Substitutions in a nanobody against a Bacillaceae VOC family protein

The target is a VOC family protein from Bacillaceae.

Target sequence: METKTQDIIKSKINTVFIHVTDLKRAVDWYADTLGFSVDQEEYKALNDLPVYTFQMGETSLSLDAHKFDDSFVFKPAPHPVCNIHCEDIYKAHEMLKDKKVEILSDVIDLGDLAFFNIKDMDGNVLMMCNG

Starting nanobody: QVQLQESGGGLVQAGGSLRLSCAASGRIDKPLLVAWFRQTPGKEREFVAAIVLIAGSTLYADSVKGRLTISRGNAKNTVSLQMNVLKPDDTAVYYCAAQIVSDGTARFYWGQGTQVTVSS

Predicted complex (target, then binder):
């Protein structure tokens, strides 16, 4: 009996990595701007750590300051790295506008799906979406 | 519920070696990162080394590069810090810290520390 690909390679994403230029600044931005939870006892360590991870259900979002290779040159992701769920996309748009986030479009409403793109503090593009 | 326990500290002569271990117990769904810090009395805690378990990469403070190696330990949920060519300046309490998913939440945990003393 032949081993099928799906028995070995599963259809799930464990971690999405987003490259950032400064870990503590990035964690603060994602917490303050998008409301992600941060353990207060972690803050002093962030200056020294290379990666910080938000657990989002079964998928993790890891902010990676990439301190492992001196030859690494940071470049912001020009495409939406991931799709972040919003319960009310229009209210999310207003909230992020009020927070002075760089928003790349009005809400694009396709009927059963609506979204808009933003940039994080390092210029990485993210999609905000209701589905 | 999650606890970290360091072991392997002790007294060693300059130029000697020690192997520290950090073992995690309790509800451990996914270990994400382990780091070692050290502290001498009257000084702020200093970063030593980290291993990003979800990516397999390591990071070292400049003061310990080439002398210390962080790796996965032989036992489950264990990380080791191999310390070679120890210097009196390496004398400190060594703490492990880890970000661990437990019960669906990622949190940082700290060990109680283990003393390393390097005599000249």
């Amino acid at each position: 009996m032949e081993t099928k690909t799906q028995d070995i390679i599963k259809s799930k994403i464990n971690t999405v990595f987003i490259h950032v230029t400064d870990l503590k600044r990035a964690v603060d931005w994602y917490a303050d701007t998008l409301g992600f939870s941060v353990d207060q006892e972690e803050y002093k360590a962030l200056n020294d750590l290379p990666v910080y991870t938000f657990q989002m259900g079964e998928t993790s979002l890891s902010l990676d300051a990439h301190k492992f290779d001196d030859s690494f040159v940071f470049k912001p992701a020009p495409h939406p790295v991931c799709n972040i769920h919003c319960e009310d996309i229009y209210k999310a748009h207003e909230m992020l506008k009020d927070k002075k986030v760089e928003i790349l479009s009005d809400v694009i409403d396709l009927g059963d799906l609506a979204f808009f793109n933003i940039k994080d503090m390092d210029g990485n593009v993210l999609m905000m979406c209701n589905g | 519920q999650v606890q970290l326990q360091e072991s392997g500290g002790g007294l060693v002569q300059a130029g000697g070696s020690l192997r520290l271990s950090c073992a995690a117990s309790g509800r451990i769904d996914k270990p994400l990162l382990v780091a070692w810090f050290r502290q001498t009395p009257g000084k702020e805690r200093e970063f030593v080394a980290a291993i990003v378990l979800i990516a397999g990469s390591t990071l070292y403070a400049d003061s310990v590069k080439g002398r210390l190696t962080i790796s996965r330990g032989n036992a489950k949920n264990t990380v080791s810090l191999q310390m070679n060519v120890l210097k009196p300046d390496d004398t400190a309490v060594y703490y492990c810290a880890a970000q661990i998913v437990s019960d669906g939440t990622a949190r940082f945990y700290w060990g109680q520390g283990t003393q390393v003393t390097v005599s000249s």

Every structure and every effect on binding described here comes from a computer prediction, and none has been measured.

1. Ala55Lys, in CDR2 of the nanobody (numbered sequentially along the chain), is computed to be unfavorable relative to the starting design. Ala55 rests against Phe17 on a target strand. Lysine keeps that contact and adds a salt bridge to target Asp64, while binder Arg107 pairs with target Asp39. These apparent gains do not explain the outcome, although the cost of drawing charged groups out of water may offset them. The starting design remains the current lead.

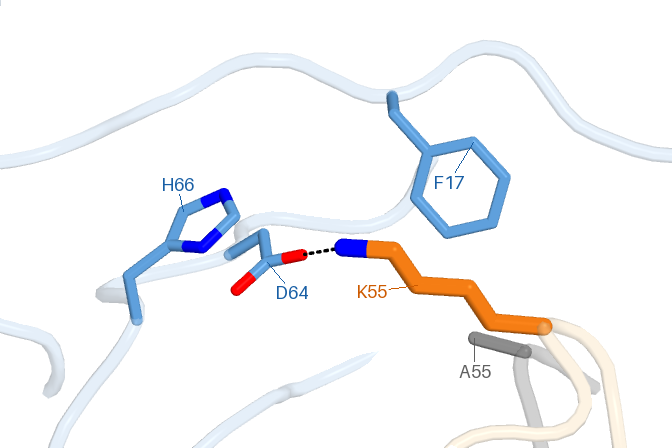
Ala55Lys beside target Phe17, Asp64 and His66, with the old side chain in gray, the new one in orange and target residues in blue. In every panel, a dashed line is a polar contact in that particular model; the text goes by what most predictions agree on, which may be fewer bonds.

2. Ala50Val/Ala55Leu, both in CDR2, gives a better predicted binder. Ala50 touches only Pro50 in a target loop, whereas valine also reaches the neighboring Leu49. Leu55 lies against target Phe17 as alanine does, but offers the ring more nonpolar surface. Elsewhere, binder Leu33 loses contact with target Pro50. Fuller hydrophobic packing is a plausible reason for the gain, though neither substitution is tested alone and neither can take the credit. Both are carried forward.

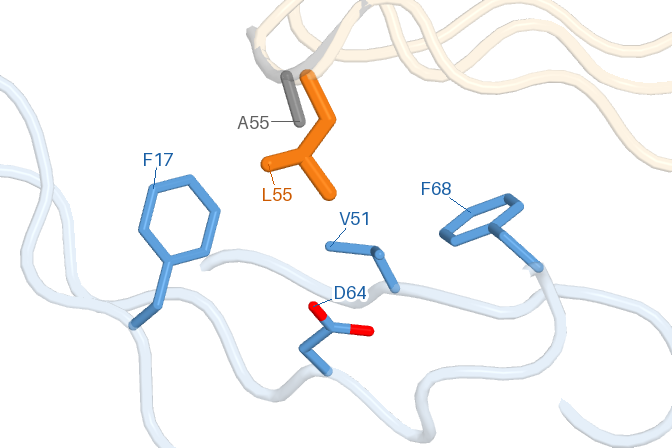
Ala55Leu with target Phe17, Val51, Asp64 and Phe68.

3. Val52Arg, in CDR2, is strongly disfavored by the calculation. In the current lead, Val52 sits against target Val51 and Phe68, a nonpolar surface that suits a short, branched side chain. With arginine, the nanobody cannot be placed reliably on the target, so there are no new contacts to interpret. A long, charged side chain probably fits neither the space nor the chemistry here. Val52 stays.

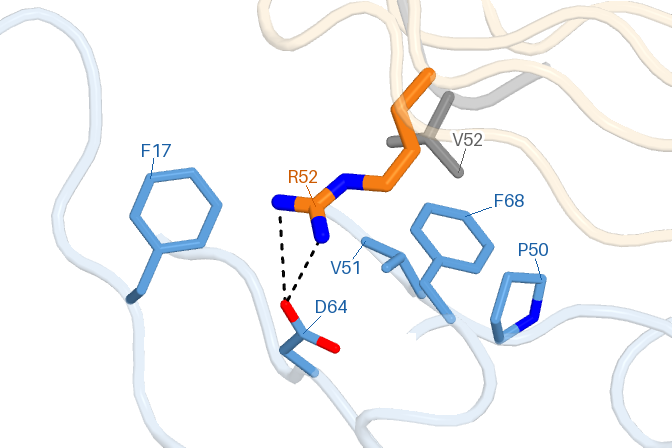
Val52Arg with target Phe17, Pro50, Val51, Asp64 and Phe68.

4. With Val50Trp in CDR2, the nanobody is predicted to bind far more weakly. Val50 meets target Leu49 and Pro50, but the tryptophan variant yields no dependable model of the complex. Since both side chains are hydrophobic, size is the likelier problem: the indole ring may hold the target loop away from the body of the nanobody. The current lead keeps valine.

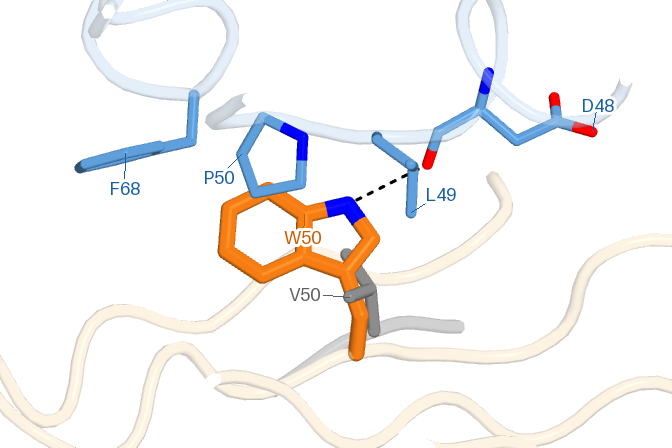
Val50Trp with target Asp48, Leu49, Pro50 and Phe68.

5. Ser57Arg, in CDR2, is predicted to be helpful. Serine contacts Phe68 in a target loop, and arginine preserves that contact while extending to form a salt bridge with the adjacent Asp69. Arginine seems well matched to an aromatic residue next to an acidic one, since its long side chain can lie along the ring and still present a charge at its tip. This variant becomes the current lead.

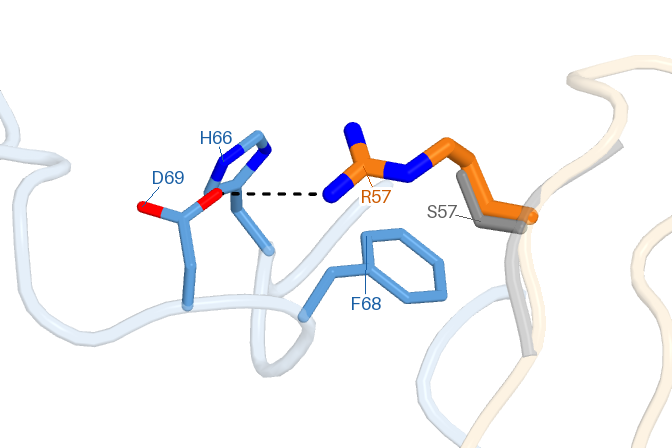
Ser57Arg with target His66, Phe68 and Asp69.

6. Thr58Ser, in CDR2, is predicted to be harmless, with no clear benefit. Threonine only grazes target Phe68, and the same is true of serine. The methyl group that distinguishes them appears to contribute little to the interface. The substitution is not carried forward.

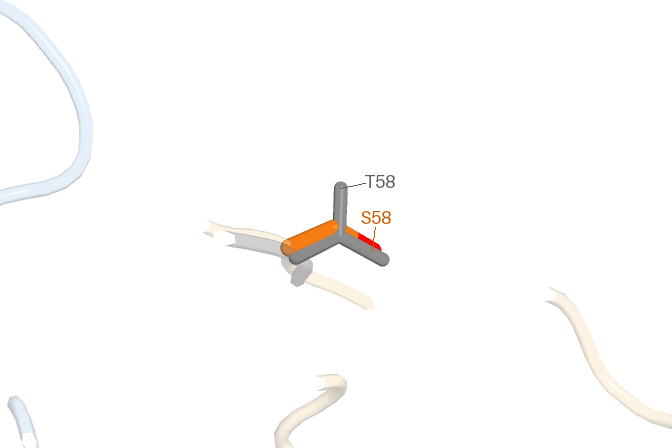
Thr58Ser, with no target residue near enough to be drawn.

7. Gly104Val, in CDR3, makes a much poorer predicted binder. Gly104 has only marginal contact with target Gln55, yet the valine variant has no credible docked arrangement. The contacts do not account for so large an effect. Glycine can adopt backbone angles that are difficult for a β-branched residue, so the substitution may distort the loop and displace other CDR3 residues. Glycine is retained.

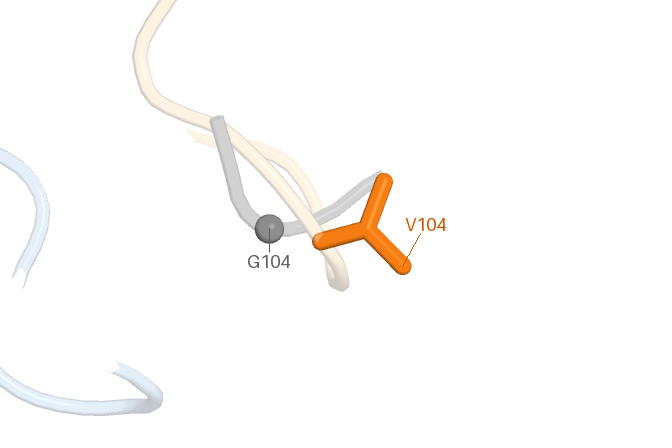
Gly104Val, with no target residue within drawing distance.

8. Gln99Lys, in CDR3, is favored by the calculation. Glutamine lies against target Thr53 and hydrogen-bonds to its backbone. Lysine keeps the hydrogen bond, but now rests against Glu42 on a target helix and forms a salt bridge with it. Binder Phe108 also gains a backbone hydrogen bond to target Asp39 and a contact with Glu41. In exchange, binder Lys30 gives up hydrogen bonds to target Ser60 and the Asn14 backbone, and binder Val50 parts from target Leu49. The benefit probably comes from adding a complementary charge without sacrificing the bond to the strand. Lys99 joins the current lead.

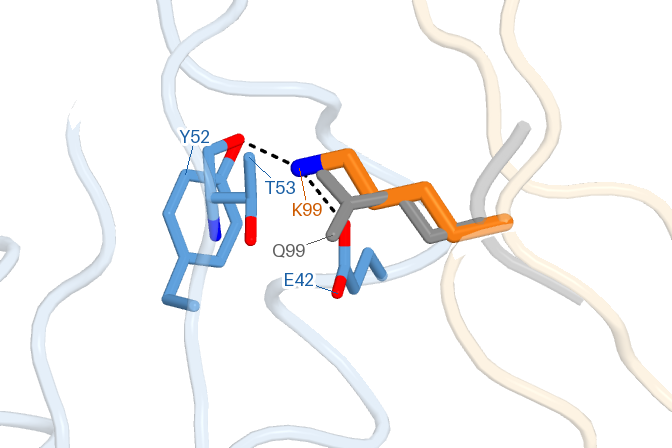
Gln99Lys with target Glu42, Tyr52 and Thr53.

9. Leu32Ile, in CDR1, leaves predicted binding essentially unchanged. Both isomers lean on Thr53 in a target strand. They have the same size and similar hydrophobicity, so this contact seems indifferent to where the side chain branches. The current lead keeps Leu32.

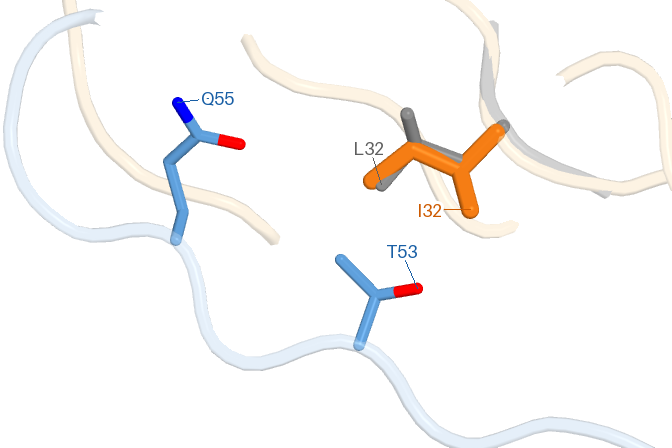
Leu32Ile with target Thr53 and Gln55.

10. Leu55Lys, in CDR2, is computed to be neutral. Leucine at this stage touches both Phe17 and Phe68 of the target. Lysine maintains both contacts, presumably through its methylene chain, and adds a salt bridge to target Asp64. As in variant 1, that bridge brings no net gain, perhaps because it only repays part or all of the cost of desolvation. Lysine falls short of alanine there but matches leucine here, so its effect may depend on the surrounding residues and on whether it reaches Phe68. Leu55 stays.

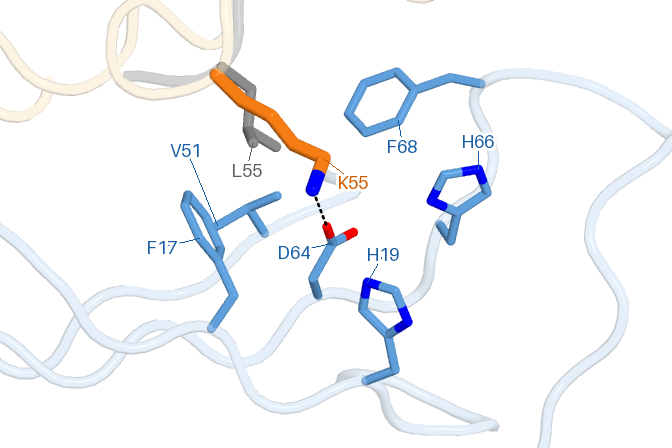
Leu55Lys with target Phe17, His19, Val51, Asp64, His66 and Phe68.

11. Leu32Met/Val52Tyr, spanning CDR1 and CDR2, is predicted to be very harmful. Methionine preserves the contact that leucine makes with target Thr53. Tyr52 still touches target Val51, hydrogen-bonds to its backbone and reaches Pro50, but lacks valine's contact with Phe68. Its CDR2 neighbors lose their target partners too: Val50 leaves Pro50, Ile54 leaves Phe17 and Leu55 leaves Phe68. A new contact from binder Phe47 to target Leu49 and a salt bridge from binder Arg57 to target Asp64 do not make up the difference. The pattern suggests that the bulky tyrosine unseats CDR2, although a contribution from methionine cannot be excluded. Neither substitution is kept.

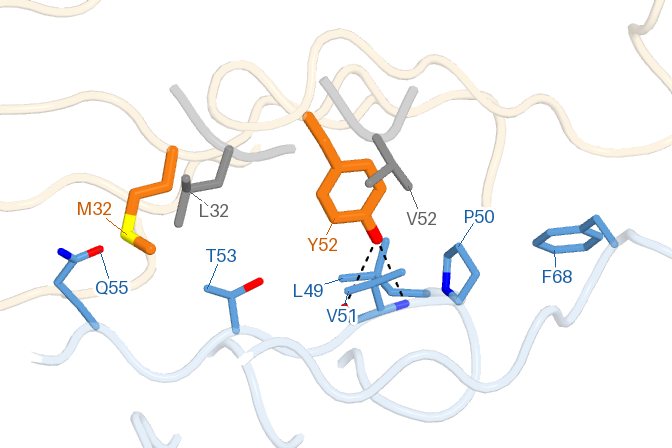
Leu32Met/Val52Tyr with target Leu49, Pro50, Val51, Thr53, Gln55 and Phe68.

12. Arg107Lys, in CDR3, is neither favored nor disfavored by the calculation. Each side chain merely brushes Asp39 in a target loop. The exchange conserves the positive charge at a peripheral position, so it says little about whether that charge is needed. Arg107 remains in the current lead.

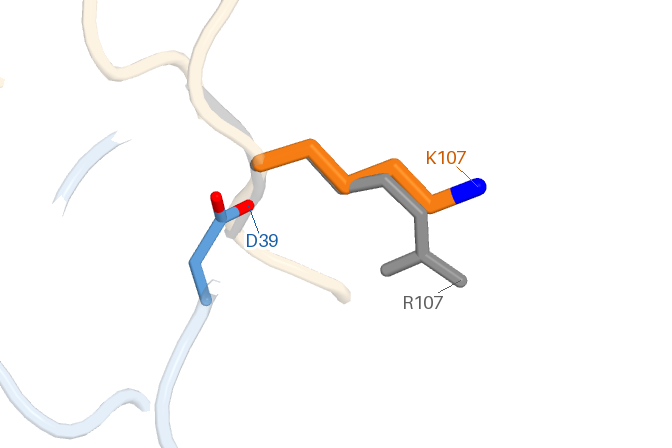
Arg107Lys with target Asp39.

13. Leu55Phe/Arg107Tyr, in CDR2 and CDR3, is computed to be highly unfavorable. In the current lead, Leu55 nestles against target Phe17 and Phe68, while Arg107 hardly reaches target Asp39. With both aromatic replacements, the prediction settles on no trustworthy binding position. A rigid ring at 55 may crowd the target's phenylalanines, or tyrosine at 107 may alter CDR3 or remove a useful charge near an acidic surface. The two effects cannot be separated, and both substitutions are dropped.

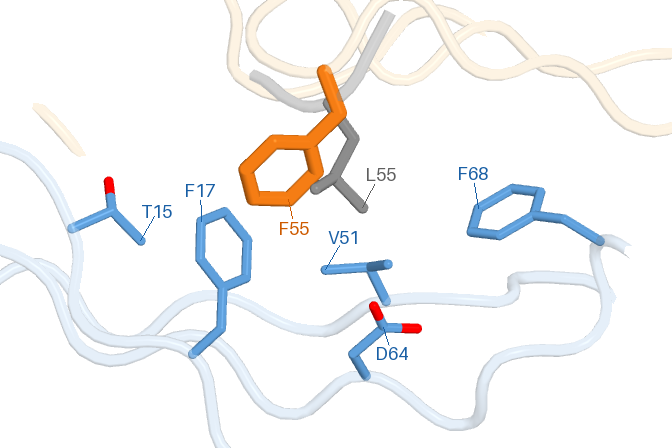
Leu55Phe, with the variant overlaid on the earlier design's pose, beside target Thr15, Phe17, Val51, Asp64 and Phe68.

14. The Leu55Lys/Lys99Gln variant is predicted to bind much more weakly than the current lead. In CDR2, Lys55 touches target Phe17 and pairs with Asp64, but lacks leucine's contact with Phe68. In CDR3, Gln99 holds the hydrogen bond to the target Thr53 backbone and meets Tyr52, while the salt bridge to Glu42 disappears. Binder Val52 and Arg57 also come away from target Phe68, and binder Leu59 from target Lys67. Binder Leu33 and Phe47 pick up target Val51 and Phe68, respectively, and the binder's Phe108 backbone bonds to Glu42, without rescuing the variant. Since Leu55Lys alone is neutral in variant 10, the comparison points to the loss of Lys99, in agreement with variant 8. The size of the drop suggests that Lys55 may also be less well tolerated alongside Gln99, a pairing shared with variant 1. The current lead is unchanged.

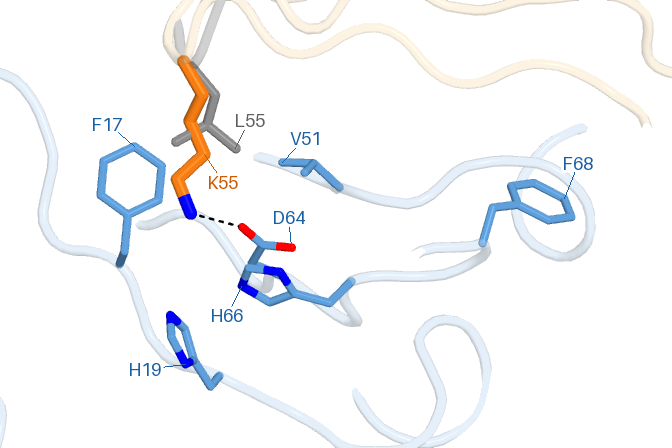
Leu55Lys in the double variant, with target Phe17, His19, Val51, Asp64, His66 and Phe68.

15. Leu32Gly/Ile54Lys, in CDR1 and CDR2, is a far poorer predicted binder. Leu32 and Ile54 cover Thr53 and Phe17, respectively, on the target's strands, and neither replacement holds a stable contact. Binder Val52, Leu55 and Leu59 also separate from target Val51, Phe68 and Pro50, in that order. New contacts arise elsewhere: binder Lys30 hydrogen-bonds to the target Glu58 backbone, binder Trp110 bonds to target Glu41, and binder Leu33 meets target Leu49. Removing one hydrophobic side chain and putting a charge in place of another probably loosens the nonpolar center of the interface, though the share due to each is unknown. Neither is adopted.

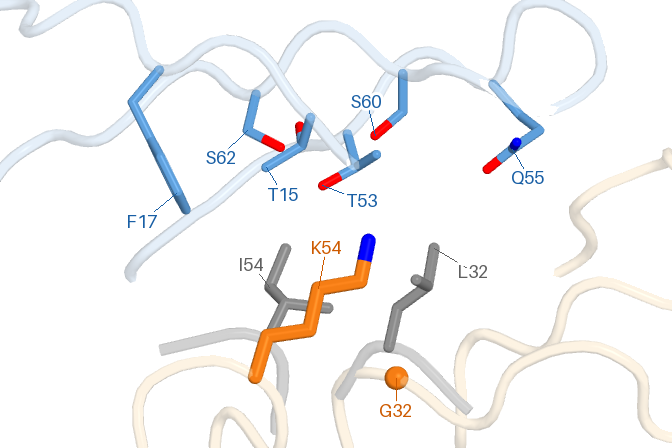
Leu32Gly/Ile54Lys with target Thr15, Phe17, Thr53, Gln55, Ser60 and Ser62.

The best design overall is variant 8, which carries Ala50Val/Ala55Leu/Ser57Arg/Gln99Lys. It is predicted to bind much more tightly than the starting nanobody, and its interface is modelled with confidence.

Final sequence: QVQLQESGGGLVQAGGSLRLSCAASGRIDKPLLVAWFRQTPGKEREFVAVIVLILGRTLYADSVKGRLTISRGNAKNTVSLQMNVLKPDDTAVYYCAAKIVSDGTARFYWGQGTQVTVSS

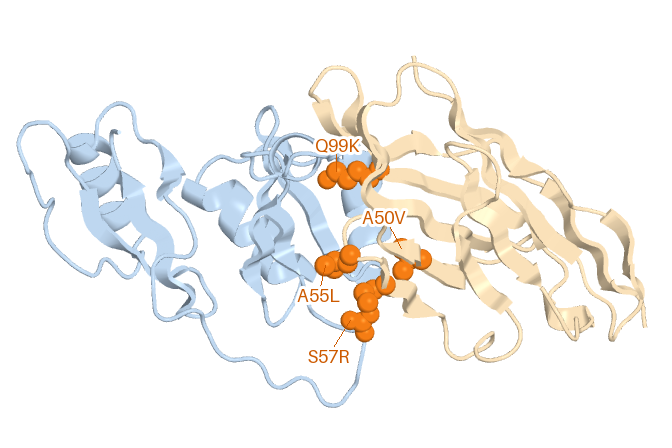
The whole final complex, with the target in pale blue, the binder in pale orange and the side chains that differ from the start as orange spheres.

Against this target, the predictions favor small to medium aliphatic side chains over the nonpolar surface formed by target Phe17, Pro50, Val51 and Phe68. Binder Val50, Val52, Ile54, Leu55 and Leu59 supply them, while leucine or isoleucine at 32 covers target Thr53. Framework Phe37 and Phe47 meet target Asp48, CDR3 Val101 and Ala106 meet target Gln55, and binder Phe108 lies against target Glu41, Glu42 and Leu49, though no variant tests these positions.

Positive charge is favored where it reaches an acidic residue while preserving an existing interaction. Binder Lys99, which links target Glu42 and the Thr53 backbone, has the best support. Binder Arg57 is also favored, although in the final model it retains its contact with target Phe68 without the Asp69 salt bridge. Pairing a lysine at 55 with target Asp64 offers no predicted advantage.

The predictions argue against tryptophan at binder position 50, arginine at 52 and valine in place of Gly104. Tyrosine at 52 or 107, phenylalanine at 55, lysine at 54 and glycine at 32 are also suspect, though each is seen only in a double substitution. Across these variants, new hydrogen bonds and salt bridges do not compensate in the calculation for disrupted hydrophobic packing by CDR2.